Interviewer: An asparagine on a helix, polar among largely nonpolar neighbours, marks this site on bacterial 2-iminobutanoate/2-iminopropanoate deaminase.

The target is: MSGTAPIDPSTGELVKGPVQAQVAQCLRNISAILTAAGSSLEKAVSATLIVADEEDFAGANEEWLKWFPQNPPARQGAKMPVRIADMKVSIAMIAEA

The starting nanobody is: QVQLVESGGGLVQAGGSLRLSCAASGRISGTYFMGWFRQAPGKEREFVAVVFSLGGFTDYAHSVKGRFTISRDNAKNTVYLQMNSLKPEDTAVYYCAVLVFDAASGPLDYWGQGTQVTVSS

Predicted complex (target, then binder):
């Protein structure tokens, strides 16, 4: 369980910029949540990469591969049912404890 | 299972105010967005305002910034939309939504039945 939005915890605001920047912030937020629970991103077993626009999948994947160069979790893609603010991406993830 | 019930819509003159409420029944686990979307006749549904379940993040559509304020009452599981300085172009059916990003079940969206807001000139 770890669905996040690309909200910068230091500012409380949505990260501006390209979809790659938002993916990075989602993964930083997930990493913090997993670490607090005694887990880590390396223990991820499945993930859902959720985009507002289909055209952003490629950019989202570009950043994703930097974080999971080896032993990636199983990943599925999905489209947001509606656009929320300037959010381009959200990531939901399941990891082992 | 989440059920959403909107209230507070109606007819108001331009320049007036309305306050919409959306009460959520059931438990919402994890993180989610809760907020408002609207649909005018012949148009696509559009984002109005949202609040995130953690950290107090809120955001608004450009067309309503400075006029609309979203707030949440955690004790009542209720979200409010205070709509000030209303314009005829704000006329629409307003929908409450909860958007849950849950890893186990994937993205889930829950919607209310909608409440009509009509702004006369």
């Amino acid at each position: 369980m770890s669905g996040t939005a690309p909200i910068d915890p230091s500012t409380g605001e949505l990260v501006k910029g390209p979809v790659q920047a938002q993916v990075a912030q989602c993964l930083r937020n997930i990493s913090a949540i997993l670490t607090a629970a005694g887990s880590s991103l390396e223990k991820a077993v499945s993930a859902t990469l959720i985009v507002a626009d289909e055209e952003d999948f490629a950019g989202a994947n570009e950043e994703w591969l930097k974080w999971f160069p080896q032993n990636p979790p199983a990943r599925q893609g999905a489209k947001m049912p509606v656009r929320i603010a300037d959010m381009k991406v959200s990531i939901a993830m399941i990891a082992e404890a | 299972q989440v059920q959403l019930v909107e209230s507070g819509g109606g007819l108001v003159q331009a320049g007036g105010s309305l306050r919409l409420s959306c009460a959520a029944s059931g438990r919402i686990s994890g993180t989610y967005f809760m907020g408002w979307f609207r649909q005018a006749p012949g148009k696509e549904r559009e984002f109005v305002a949202v609040v995130f379940s953690l950290g107090g993040f809120t955001d608004y559509a450009h067309s309503v910034k400075g006029r609309f304020t979203i707030s949440r009452d955690n004790a009542k599981n209720t979200v409010y939309l205070q709509m000030n300085s209303l314009k005829p172009e704000d006329t629409a059916v307003y929908y409450c939504a909860v958007l849950v990003f849950d890893a186990a079940s994937g993205p889930l969206d829950y919607w209310g039945q909608g409440t009509q807001v009509t702004v006369s000139s």

How is each mutant judged?

Designer: Against the running best. Structures and outcomes alike are computed, with nothing measured in a lab. The starting nanobody has no reliable placement on the target.

Interviewer: Is predicted binding diminished with F52→D in CDR2, plus L99→I and A104→V in CDR3?

Designer: No, it is about the same, so the start remains the running best. Neither design docks convincingly enough to compare contacts.

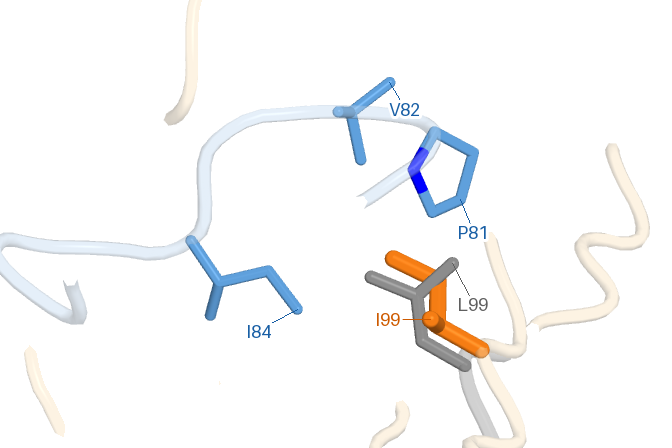
Binder edit L99→I with target P81, V82 and I84, showing the old side chain in gray, the new in orange and the target's in blue. Each close-up shows one of several predicted models, with close polar atoms joined by dashes; the description keeps to bonds found in a majority of the models.

Interviewer: Do F101→S and A103→W in CDR3 strengthen or weaken binding?

Designer: They are predicted to weaken it. With placement still uncertain, no contact explains why.

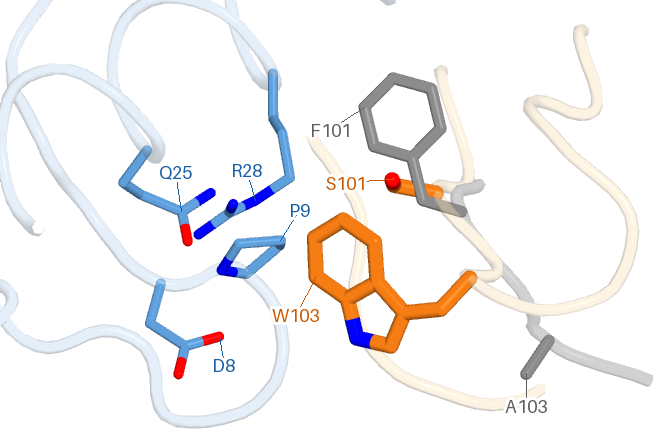
F101→S and A103→W with target D8, P9, Q25 and R28, the old binder overlaid on the new pose.

Interviewer: Does L108→Y in CDR3 help or hurt?

Designer: It hurts, in the prediction. Again, no dependable pose offers a reason.

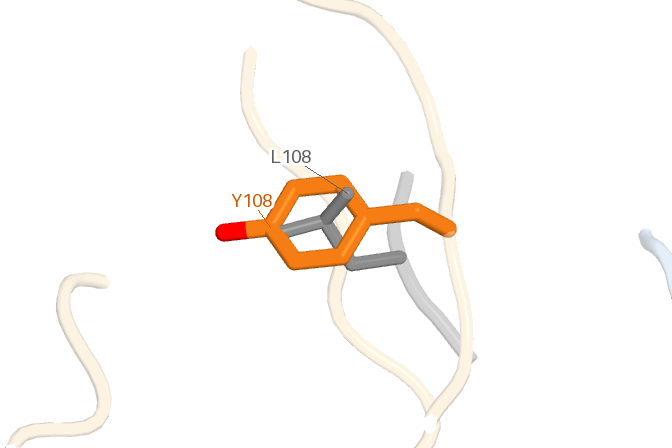
L108→Y, with no target residue near enough to draw.

Interviewer: With L54→Y in CDR2, plus A104→T and D109→V in CDR3, is the mutant a weaker or stronger partner?

Designer: Far stronger, as modelled, and it becomes the running best. A defined pose emerges. Binder Y54 lies against target T4, N29 and I33 and hydrogen-bonds to N29, the helix asparagine. Binder V109 meets the target's P81 and V82, a nonpolar loop patch that probably suits valine better than charged aspartate. Binder T104 makes no lasting contact, but the three edits share the credit.

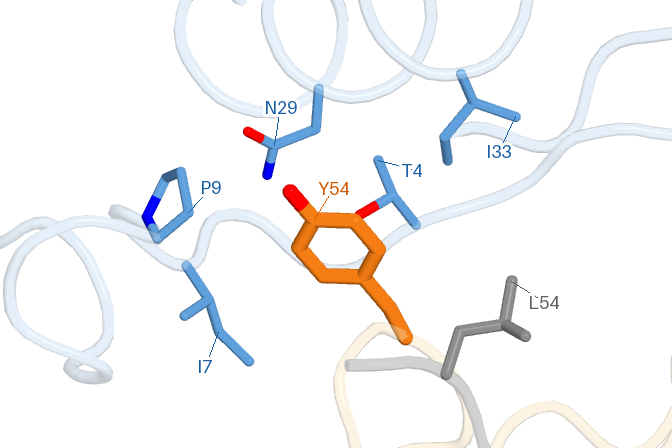
L54→Y with target T4, N29 and I33, the old binder overlaid on the new pose.

Interviewer: Is binding diminished by Y54→L with P107→A in CDR3?

Designer: Yes, predicted binding is diminished. Leucine loses the tyrosine's hold on the helix, while binder A107 keeps target P81 but loses A78. The pose shifts, taking binder F57 off target P9 and G12. Losing the ring and its hydrogen bond is a plausible cause, though not an isolated one.

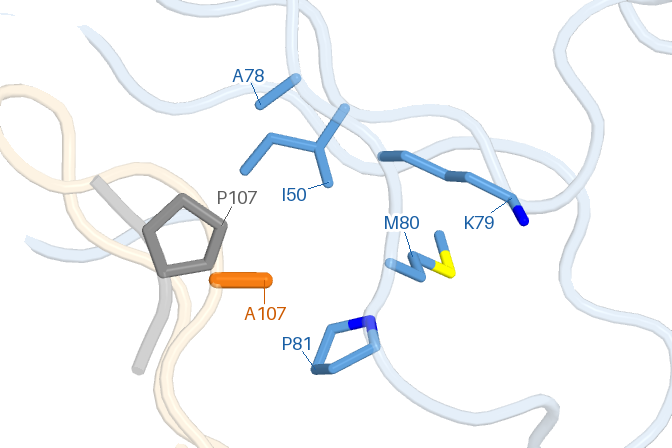
P107→A with target I50, A78 and P81.

Interviewer: Do V50→D, Y54→L and F57→V, all in CDR2, strengthen or weaken binding?

Designer: They are predicted to weaken it greatly, leaving no credible pose. Two binder rings go: Y54 from the helix, and F57 from target I7, P9 and G12. A charge also replaces binder V50, which grazes target I84. Any of these could contribute.

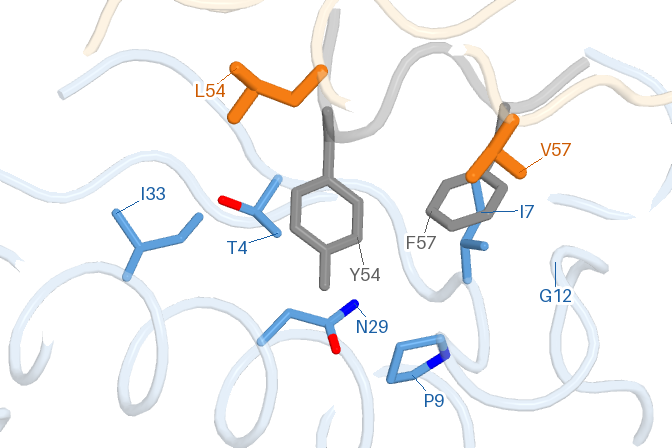
F57→V and Y54→L with target I7, P9, G12, N29 and I33.

Interviewer: Does D59→W in CDR2 help or hurt?

Designer: It helps predicted binding and is carried forward. Aspartate touches only target A85. Tryptophan spreads across target E13, L14, K16 and D86 and hydrogen-bonds to the A85 backbone. Its broad ring seems suited to bridging two target loops, and removing a negative charge near acidic residues may help too.

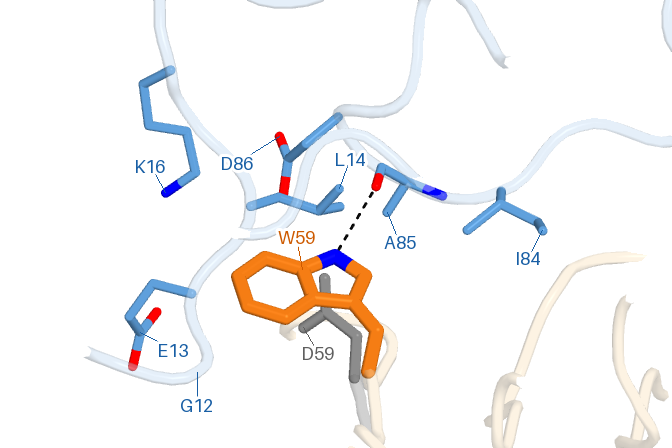
D59→W with target E13, L14, K16, A85 and D86.

Interviewer: Do S105→E and L108→Y in CDR3 make a weaker or stronger partner?

Designer: Much weaker, the prediction suggests. Neither position holds the target before or after, yet the pose moves, and binder F33 leaves target V82 while binder F52 leaves target I7. New contacts form too, such as binder F33 with target A5 and M87. The effect may be indirect, through the shape of CDR3.

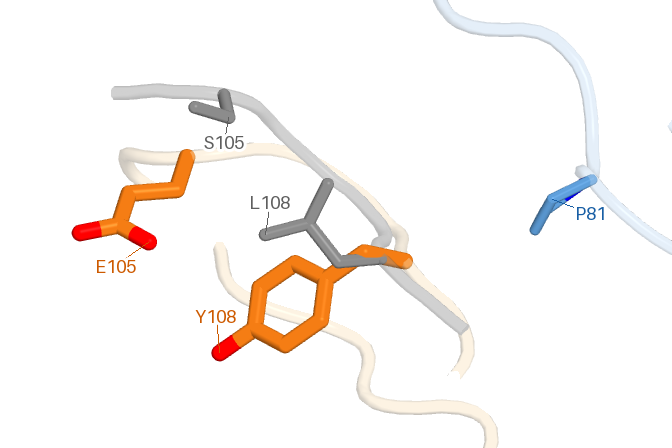
S105→E and L108→Y with target P81.

Interviewer: Is binding diminished with W59→D, L99→F and V109→E?

Designer: Yes, sharply in the prediction, and the pose becomes uncertain. The bridging tryptophan goes, a bulkier ring replaces the leucine at target P81, and a charge replaces the valine at target P81 and V82. Their effects cannot be separated.

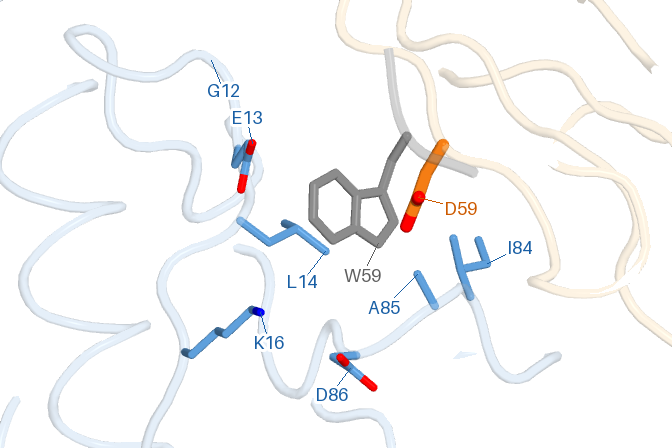
W59→D with target E13, L14, K16, A85 and D86.

Interviewer: Do Y32→N and F33→D in CDR1, with F101→N, strengthen or weaken binding?

Designer: Neither; predicted binding stays about the same, and the edits are not kept. Binder position 32 gives up target G3, and position 33 gives up target V82 and I84. Binder N101 loses target M1, T48 and A92, but keeps I50 and gains a backbone hydrogen bond with G3. These rings look dispensable, or new contacts offset their loss.

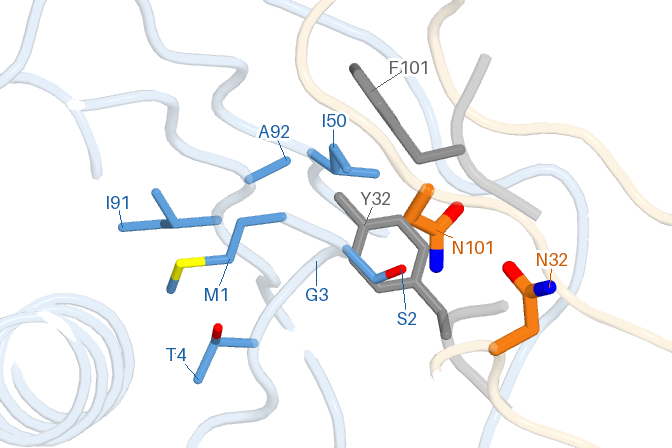
F101→N and Y32→N with target M1, S2, G3, I50 and A92.

Interviewer: Do F52→D, F57→L and W59→D help or hurt?

Designer: They hurt badly, as computed, and no reliable placement survives. In the running best, binder F52 covers target A5, I7 and M87, while binder F57 and W59 cover adjoining loop surface. Smaller or charged side chains probably cannot replace that aromatic face.

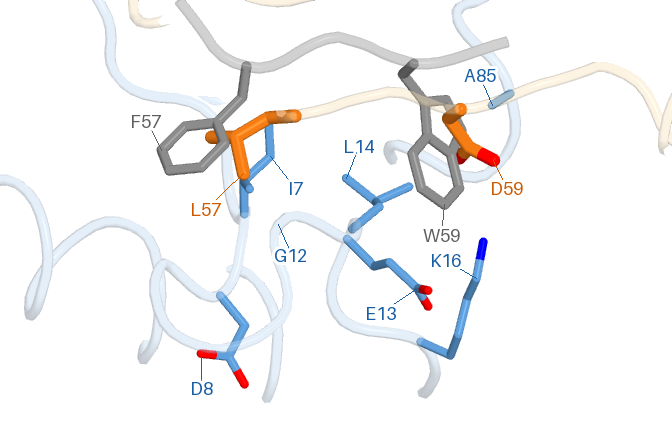
W59→D and F57→L with target I7, G12, E13, L14 and A85.

Interviewer: Is the V109→G mutant a weaker or stronger partner?

Designer: Far weaker, by prediction, with no settled pose. This lone edit shows that the valine matters. Glycine has no side chain to cover target P81 and V82, and may also loosen CDR3.

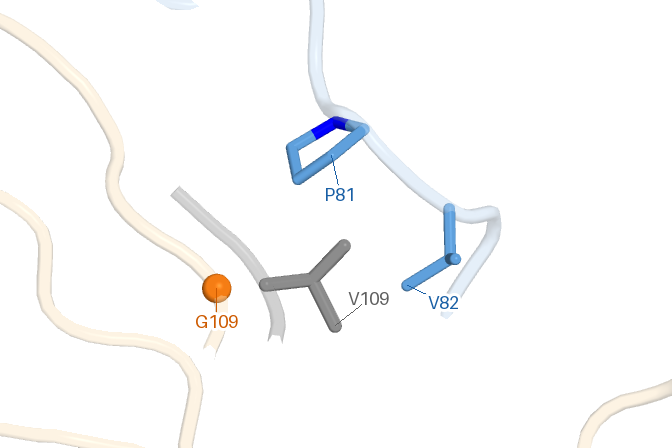
V109→G with target P81 and V82.

Interviewer: Is binding diminished with F33→N and P107→A?

Designer: No; predicted binding is enhanced, and both edits join the running best. Binder N33 lets go of target V82 and I84. Binder A107 keeps target P81 and trades A78 for I50, on a strand. Elsewhere, binder T31 gains a backbone hydrogen bond to target S2, and binder W59 settles against target A85. The interface may be reseating slightly. Neither edit earns sole credit, and P107→A also appears in the poorer mutant with Y54→L.

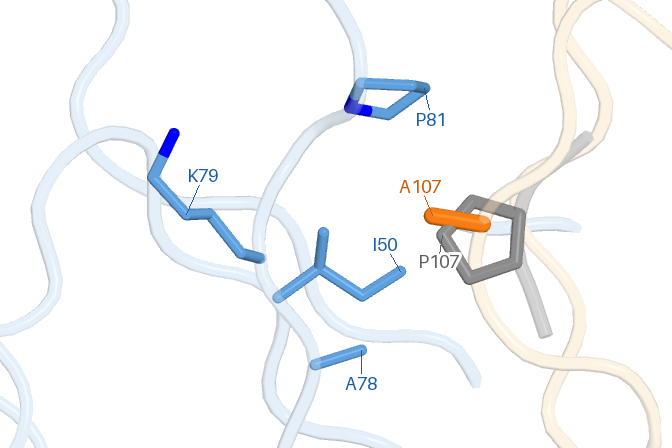
P107→A with target I50, A78, K79 and P81.

Interviewer: Do Y54→T, W59→M and, in CDR3, D102→F strengthen or weaken binding?

Designer: They are predicted to weaken it substantially. Threonine loses target N29 and only brushes I33. Methionine reaches target I7 and L14 but lacks tryptophan's hydrogen bonds to A85 and D86. Binder position 102 stays marginal, so the lost rings and hydrogen bonds are the likelier cause.

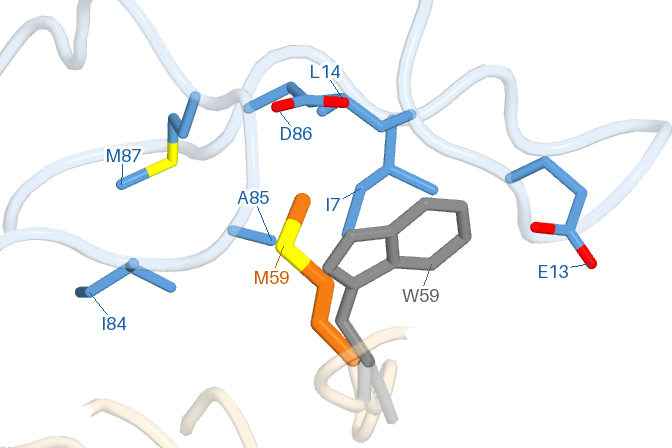
W59→M with target I7, E13, L14, A85 and D86.

Interviewer: Do F52→Y, T104→F and A107→N help or hurt?

Designer: They hurt predicted binding severely, and the pose is no longer trustworthy. Polar groups arrive where binder F52 and A107 meet nonpolar surface, and a large ring replaces a threonine that skims target T48, Q76 and I94. Either buried polarity or crowding could be responsible.

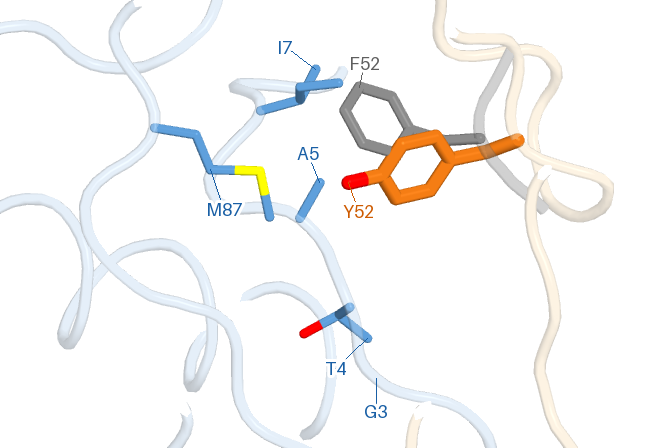
F52→Y with target A5, I7 and M87, the mutant overlaid on the earlier pose.

Interviewer: Does L99→I alone make a weaker or stronger partner?

Designer: Apparently neither, in the model, so leucine stays. Both side chains rest on target V82, which seems to accept either shape.

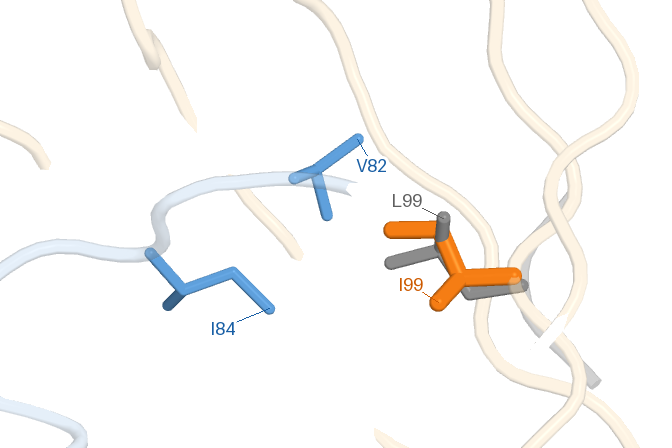
L99→I with target V82 and I84.

Interviewer: Is binding diminished by S53→K in CDR2?

Designer: Yes, predicted binding falls steeply. Serine just grazes target S2, and lysine finds no steady partner. Next door, binder Y54 loses both its packing and its hydrogen bond with target N29. The long, charged side chain may disturb its neighbour's seating.

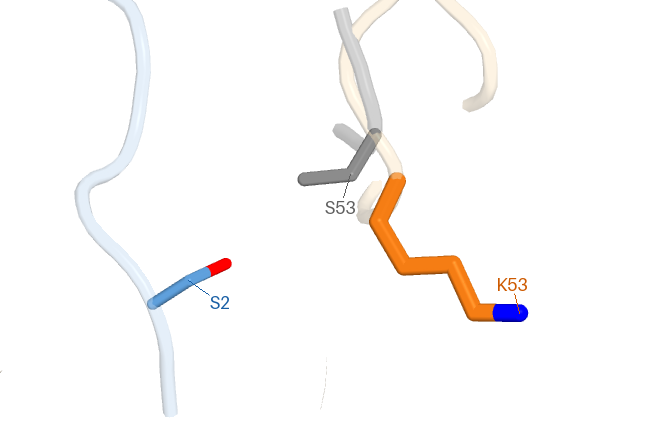
S53→K with target S2.

Interviewer: Do Y54→F, F57→Y and, in CDR3, G106→D strengthen or weaken binding?

Designer: They are predicted to weaken it. Lacking the hydroxyl, binder F54 loses target N29, though it touches M1, T4, I30 and I33. Binder Y57 loses target G12, and position 106 stays peripheral. A new salt bridge between binder K65 and target E13 apparently does not compensate. This fits a role for the Y54 hydroxyl without isolating it.

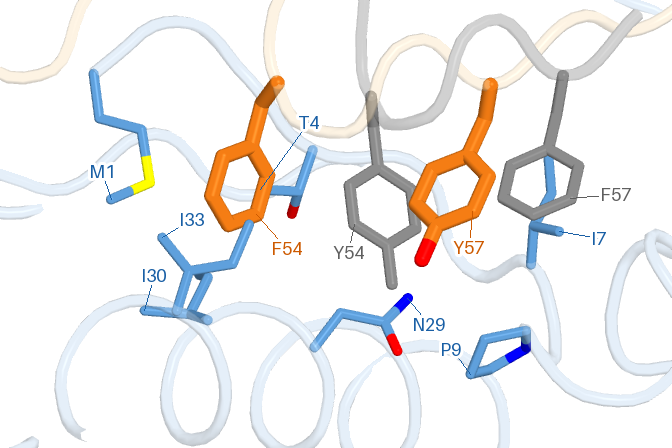
Y54→F and F57→Y with target I7, P9, N29, I30 and I33.

Interviewer: Do F101→L and V109→N help or hurt?

Designer: They hurt greatly, as modelled. Binder L101 keeps target I50 and the backbone bond with G3, but loses S2 and S90. Binder N109 keeps target P81 but loses V82. Since an earlier mutant tolerates asparagine at 101, whereas glycine at 109 is costly, losing the valine is the likelier cause.

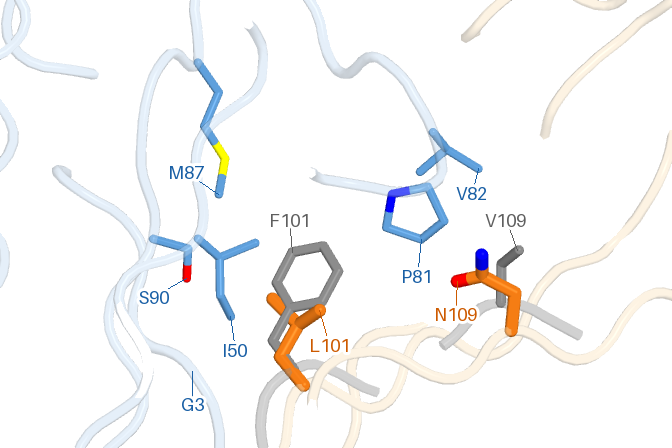
F101→L and V109→N with target G3, I50, P81, V82 and S90.

Interviewer: Which design is best overall?

Designer: The one carrying F33→N, L54→Y, D59→W, A104→T, P107→A and D109→V. It is predicted to bind far better than the start, with a confidently modelled interface.

Its sequence is: QVQLVESGGGLVQAGGSLRLSCAASGRISGTYNMGWFRQAPGKEREFVAVVFSYGGFTWYAHSVKGRFTISRDNAKNTVYLQMNSLKPEDTAVYYCAVLVFDATSGALVYWGQGTQVTVSS

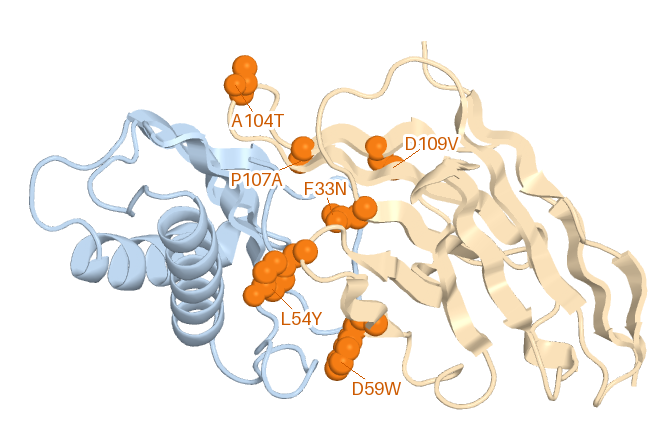
The whole final complex, with the target pale blue, the binder pale orange and side chains that differ from the start as orange spheres.

Interviewer: What does this target want from a binder?

Designer: The predictions favor an aromatic CDR2. Binder F52 and F57 cover the nonpolar loop surface around target I7, Y54 offers a ring and a hydrogen bond to target N29, and W59 bridges the target loops carrying L14 and A85.

They also favor compact nonpolar side chains around target P81 and V82: valine at binder 109, leucine or isoleucine at 99, and perhaps alanine at 107. The binder's framework F37, F47 and W111 help cover that loop, while its T31, F101 and A103 add backbone hydrogen bonds. Single edits give the firmest support to W59 and V109.

The predictions argue against stripping the CDR2 rings, placing lysine at binder 53, or putting glycine and probably polar residues at 109. Tyrosine at binder 108 also looks best avoided, even though it makes no steady contact with the target.